The starting design was a 71-residue minibinder whose three helices lay against a bacterial acyl-CoA thioesterase, covering a patch of strands and the helices and loops beside it.

Target sequence: MSVKTKSNISHDVHSISEMSNNSSYAKLLGLKVIEVSKGKARISLKLKQELLNPSKAPHGGAILSLADHTCGTAAMTLGPCVGGQFSVNFISSPKIDEDIVAEAWVIHNGRKTRIIEVEVKDQSDRLVAKGTAVGIVLE

Starting binder sequence: SDRAEAELERAFAQFDEDELENIYEQIVFAYAFFLEAAEEEGDEEEVREVRRIFRRAFRALFKELARLRSQ

Structure prediction before any mutation:
């Protein structure tokens, strides 16, 4: 007899990894899934010149998109969830043409809410951004 | 259950109309993913459960949107 999960909905981490890596949004931005496991995800992005606007403003949007996608991926490994609130602090500026990596962890998986922490780091392990997402559990 | 739906209504009540429209798009995306996954497994019980969960989420969302739009 198999051990039943908290959810009646099966969600294979491989399928979630494929969905996350192959979404139109991930392909448009160049997001690459490195690892997905229950309650956890790691996704990379190379910051390219194409992501600068003509005024050379900071690429905060790309960093936010990476962090948000990584939180969503981690959250969905534990069942259907939608993002409600997302808060991110920018800590340091990454270099152009370097990969940055987001790592997200579900730190609370309650009946109503799922809380995810995310860190974005450069290749020197320097903190680029840190954030928290509060997801709404649908099941 | 009515309790689960009321809890979702309460959670959605903290958002404005634009935020709820974004949440709607997220629910549609998640529904498509979980429904397709359940159908590919051929698990009729899981398909019914996915439909039940997401029907509840849509009802709670639309009730809140209707409330905001009637103000």
């Amino acid at each position: 007899m198999s051990v039943k999960t908290k959810s009646n909905i099966s969600h294979d981490v491989h399928s979630i990894s494929e969905m996350s890596n192959n979404s139109s949004y991930a392909k448009l931005l160049g997001l690459k899934v490195i690892e997905v496991s229950k309650g956890k995800a790691r996704i990379s992005l190379k910051l390219k010149q194409e992501l600068l606007n003509p005024s050379k403003a900071p690429h905060g949007g790309a960093i936010l998109s990476l962090a948000d996608h990584t939180c969503g991926t981690a959250a969905m490994t534990l069942g259907p969830c939608v993002g409600g609130q997302f808060s991110v602090n920018f800590i340091s500026s990454p270099k152009i043409d370097e990969d940055i990596v987001a790592e997200a962890w579900v730190i609370h998986n309650g009946r109503k809410t799922r809380i995810i922490e995310v860190e974005v780091k450069d290749q020197s392990d320097r903190l680029v951004a840190k954030g928290t997402a509060v997801g709404i559990v649908l099941e | 259950s009515d309790r689960a739906e009321a809890e979702l209504e309460r959670a959605f009540a903290q958002f404005d109309e634009d935020e709820l429209e974004n949440i709607y798009e997220q629910i549609v995306f998640a529904y498509a993913f979980f429904l397709e996954a359940a159908e590919e497994e051929g698990d009729e019980e899981e398909v019914r459960e996915v439909r039940r969960i997401f029907r509840r989420a849509f009802r709670a969302l639309f009730k809140e949107l209707a409330r905001l739009r009637s103000q």

On the binder's first helix, E7 formed a salt bridge with target R111, while A11 and F12, joined by F15 in the following loop, covered target I136. The second helix set Q26 against a target strand and laid F29, F33 and F34 across a largely nonpolar surface. The third ran past target N8 to S10, P80, L138 and E139.

All structures and binding changes described here were predicted by computation, and none was observed in an experiment. Each design made one edit to the parent sequence, meaning the best sequence up to that point, and only improvements were carried forward.

If Q26->H were made, binding would probably be severely compromised, according to the prediction. Q26 had rested on target V82 and hydrogen-bonded to the backbone of G83. Histidine kept both interactions, but binder A11 came off target I136 and binder F29 off target M19. The rigid ring may have preserved the local bond at the cost of shifting the binder.

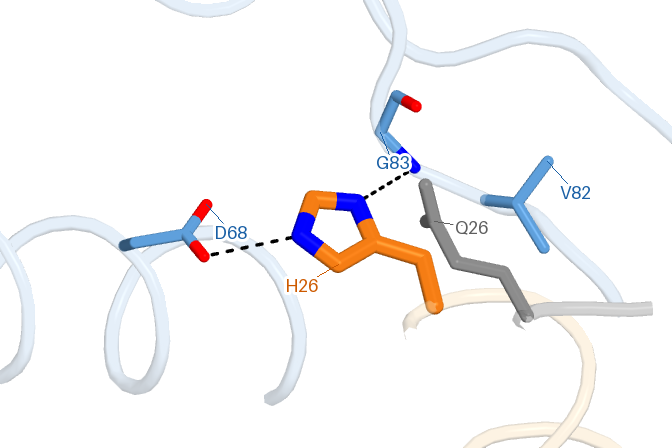
Q26->H beside target D68, V82 and G83, with the old side chain in gray, the new one in orange and target residues in blue. Each close-up shows one of several predicted models, with close polar atoms joined by dashes; the description keeps to bonds found in a majority of the models.

The I53->M form of the binder was predicted to grip the target less tightly. On the third helix, methionine retained isoleucine's contacts with target I9, L138 and E139 and also reached P80, but binder R56 lost its hydrogen bond to the target L138 backbone. A longer, more flexible side chain may have fitted this spot less well than a compact, branched one.

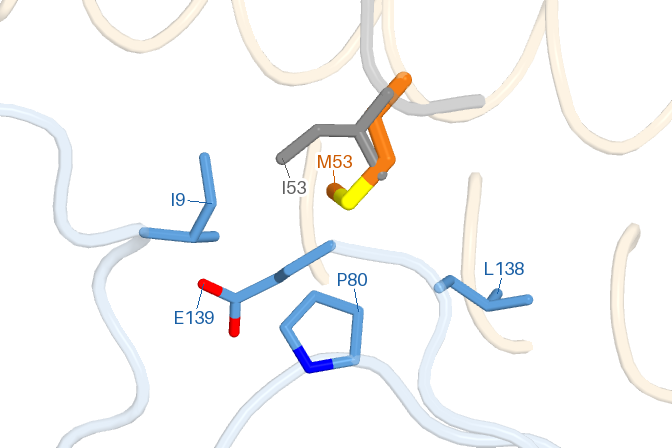
I53->M with target I9, P80, L138 and E139.

The computed consequence of F34->L was greatly weakened binding. From the second helix, the phenyl ring had spanned target I9, H11, M76, G79 and P80, whereas leucine reached only M76 and P80. Binder A11 also left target I136, and binder E46 lost its bond to the target S10 backbone. Leucine seemed too small to bridge the patch.

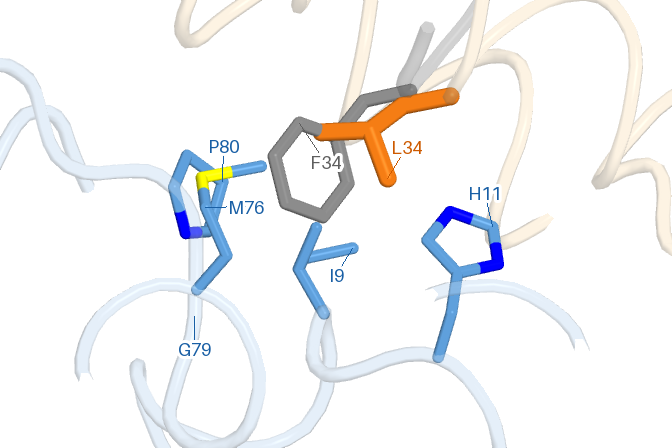
F34->L with target I9, H11, M76, G79 and P80.

The Q26->V variant seemed, in the model, to bind far less strongly than the parent sequence. It could not be placed reliably on the target, so its contacts were unknown. Valine's short, nonpolar side chain could not have supplied glutamine's hydrogen bond to target G83, which may have contributed.

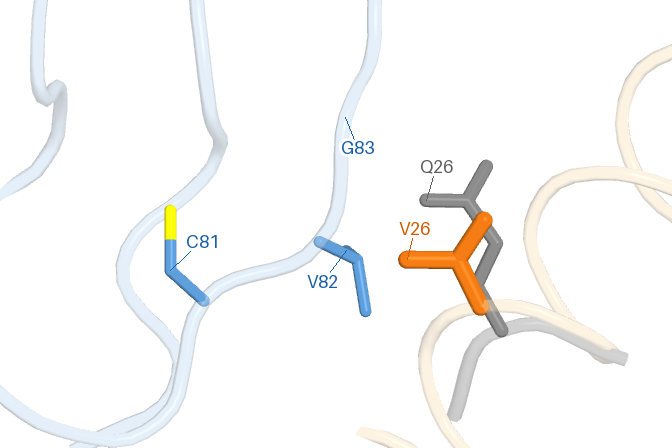
Q26->V laid onto the parent sequence's pose, beside target C81, V82 and G83.

Under Q14->E, the interface was expected to become neither stronger nor weaker. Neither residue made lasting contact with the target from this first-helix position, so the added negative charge probably had little to act on.

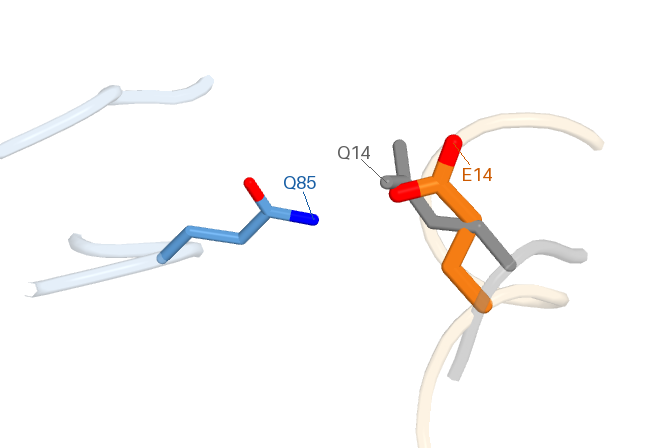
Q14->E with target Q85.

If I27->M were made, predicted binding would be essentially untouched. Isoleucine on the second helix had only grazed target V82. Methionine settled against it, while binder A11 lost contact with target I136, and the gain and loss may have cancelled.

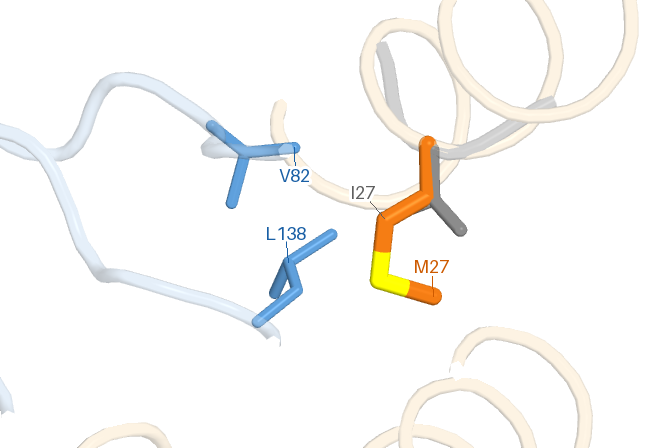
I27->M with target V82 and L138.

The F54->W form was computed to hold the target far less tightly. Both rings, projecting from the third helix, lay against target P80 and L138, so the contacts did not explain the drop. The larger indole may have been too bulky for the space.

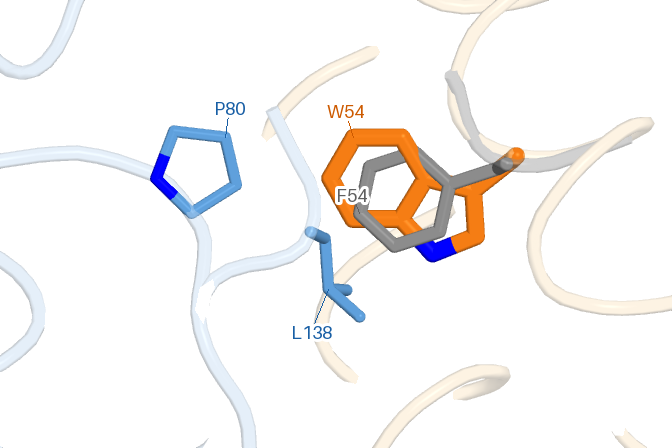
F54->W with target P80 and L138.

For F34->M, the predicted consequence was much weaker binding. Phenylalanine had reached from target I9 and H11 across to M76, G79 and P80, but the methionine design gave no trustworthy bound arrangement. Together with the leucine result, this suggested that the site needed a broad aromatic face as well as hydrophobicity.

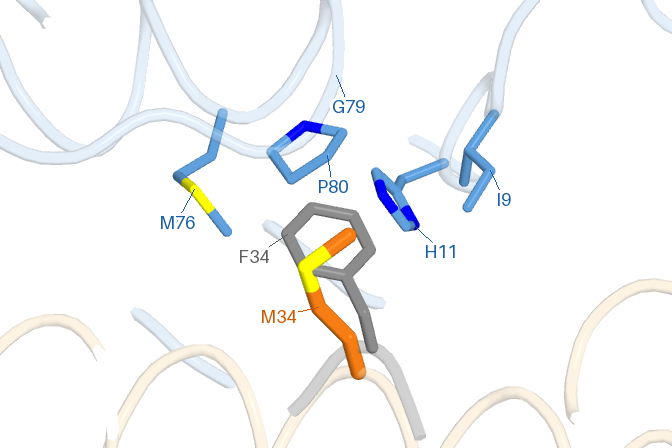
F34->M with target I9, H11, M76, G79 and P80.

The A4->K variant appeared in the prediction to bind more strongly than the parent sequence. Alanine, early in the first helix, had made no stable contact. Lysine lay along target L138 and hydrogen-bonded to the backbone of R111, V137 and E139. Its length probably let the amino group reach carbonyl oxygens near the end of the target chain. K4 was carried forward.

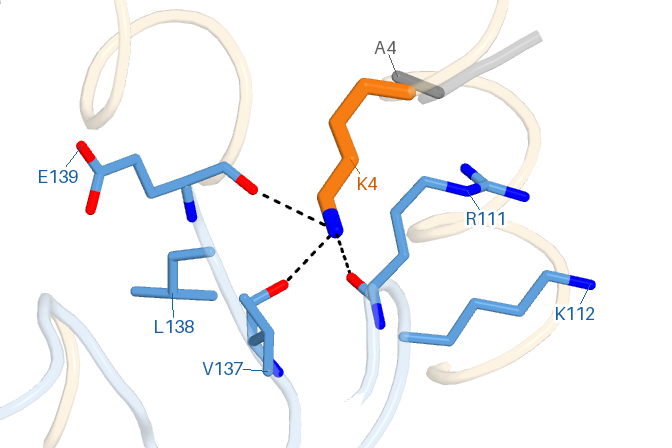
A4->K with target R111, K112, V137, L138 and E139.

Under A30->Q, the modelled interface became stronger. Alanine on the second helix had only brushed target M76, whereas glutamine packed against it and hydrogen-bonded to the backbone of C81. It apparently filled a gap while giving the target strand a polar partner. Q30 joined K4 in the parent sequence.

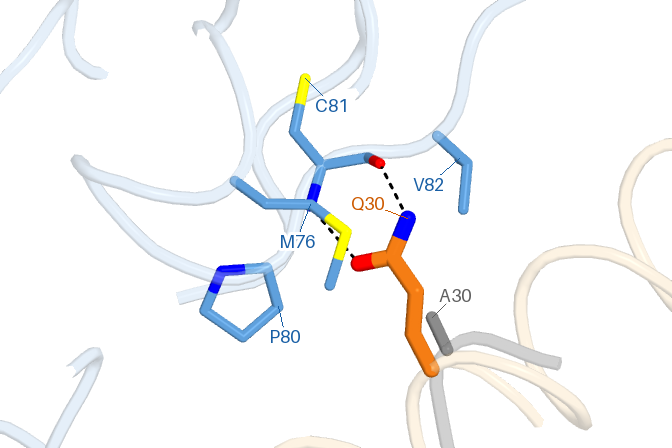
A30->Q with target M76, P80, C81 and V82.

If Q30->L were made, binding would be expected to stay about the same. Leucine kept the contact with target M76 but gave up the bond to C81. Filling the space may therefore have mattered more than that bond, or extra nonpolar burial may have compensated for it. Q30 stayed.

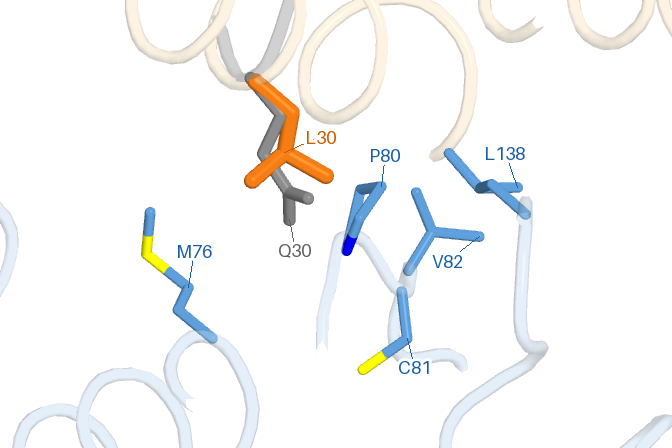
Q30->L with target M76, P80, C81, V82 and L138.

The R56->E form was predicted to grip the target about as tightly as the parent sequence. Arginine on the third helix had hydrogen-bonded to the target L138 backbone, while glutamate made no persistent contact. Binder K4 gained packing against target E139, which may have helped make the arginine dispensable.

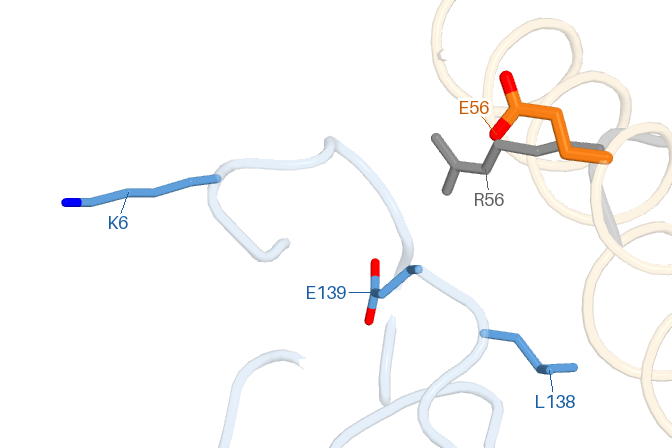
R56->E with target K6, L138 and E139.

The modelled consequence of I53->T was preserved binding. Threonine touched target I9, L138 and E139 as isoleucine had, and binder K4 again picked up target E139. Threonine shares isoleucine's branching near the backbone, which methionine lacks, so shape may have counted for more than hydrophobicity, although methionine was tried in an earlier parent sequence.

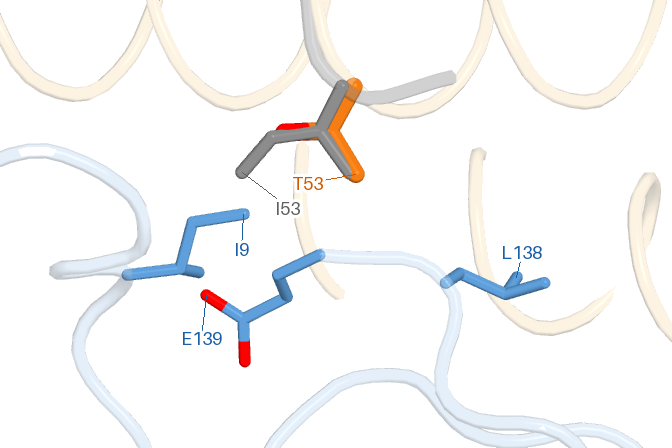
I53->T with target I9, L138 and E139.

The E46->D variant seemed, by computation, to bind about as strongly as the parent sequence. Glutamate on the third helix had lain against target I9 and S10 and bonded to the S10 backbone. The shorter aspartate only skimmed N8, I9 and S10. Binder R3 also ceased to sit near the like-charged target R111, possibly offsetting the loss.

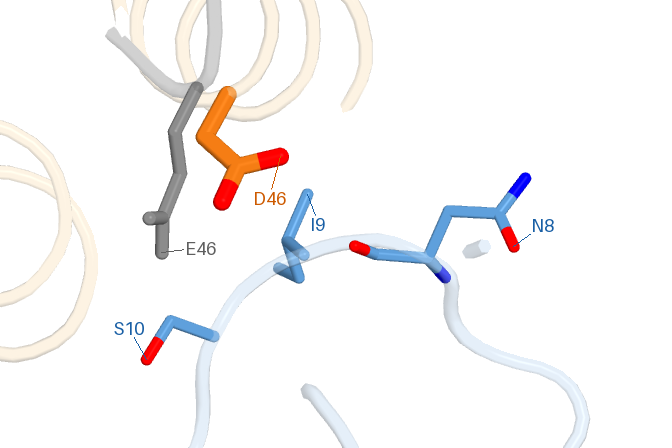
E46->D with target N8, I9 and S10.

Under F54->Y, the interface was predicted to become stronger. Tyrosine kept phenylalanine's contacts with target P80 and L138, and the differences appeared on the second helix. Binder F34 gained target S10, I16 and M19 while leaving P80, and binder F33 left target I16 and M76. The hydroxyl made no evident hydrogen bond to the target, so it may have helped by prompting this repacking. Y54 was carried forward.

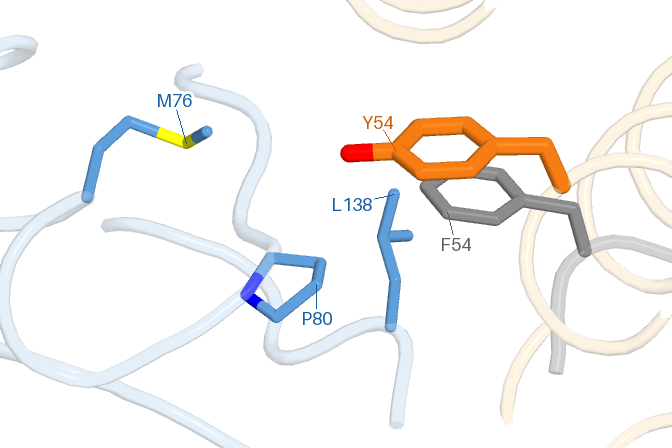
F54->Y with target M76, P80 and L138.

If E49->A were made, computed binding would be largely unaffected. Neither side chain engaged the target steadily from this third-helix position. Binder E41 lost its contact with target I9 at no apparent cost, and the parent sequence kept E49.

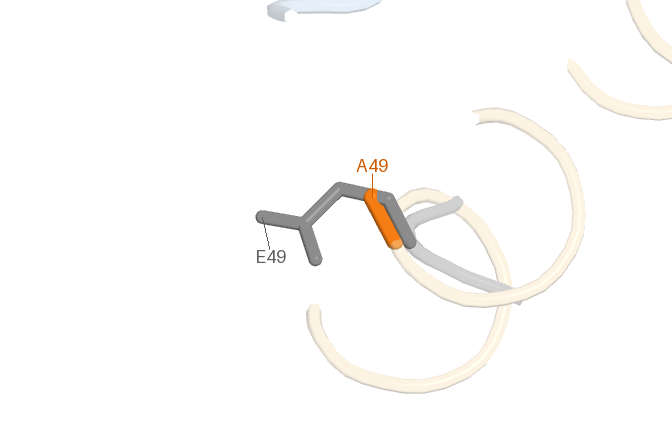
E49->A, with no target residue near enough to be drawn.

The best design overall combined A4->K, A30->Q and F54->Y. It was predicted to bind far better than the starting design, and its interface was modelled with confidence.

Final binder sequence: SDRKEAELERAFAQFDEDELENIYEQIVFQYAFFLEAAEEEGDEEEVREVRRIYRRAFRALFKELARLRSQ

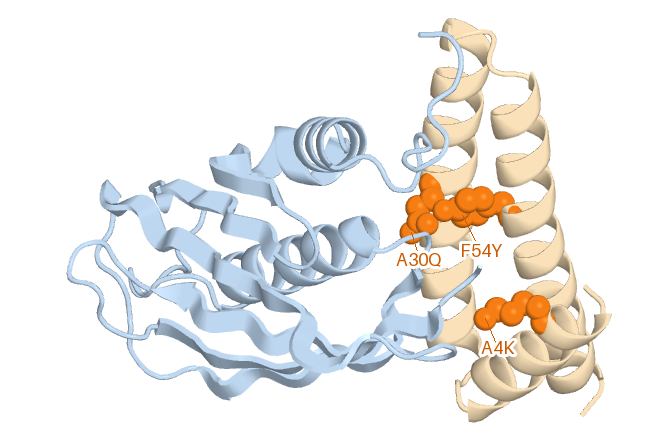
The final complex, with the target in pale blue, the binder in pale orange and the changed side chains K4, Q30 and Y54 as orange spheres.

Taken together, the predictions favored a binder that covered the target's nonpolar surface with well-fitted rings and reached its exposed backbone with long polar side chains. On the binder, that meant phenylalanine at 34 near target I9 and M76, tyrosine at 54 against target P80 and L138, glutamine at 26 for the target G83 backbone, and lysine at 4 for the backbone of target V137 and E139. Position 30 was served by either glutamine or leucine against target M76, and position 53 by a compact, branched isoleucine or threonine. Binder E7, A11, F12, F15, F29 and F33 remained in the final interface but were never edited, so their preferences stayed untested.

The predictions argued against histidine or valine at 26, leucine or methionine at 34, methionine at 53 and tryptophan at 54, even where the local contacts survived. They were indifferent to the edits tried at 14, 27, 46, 49 and 56, which made those the likeliest positions to tolerate further change.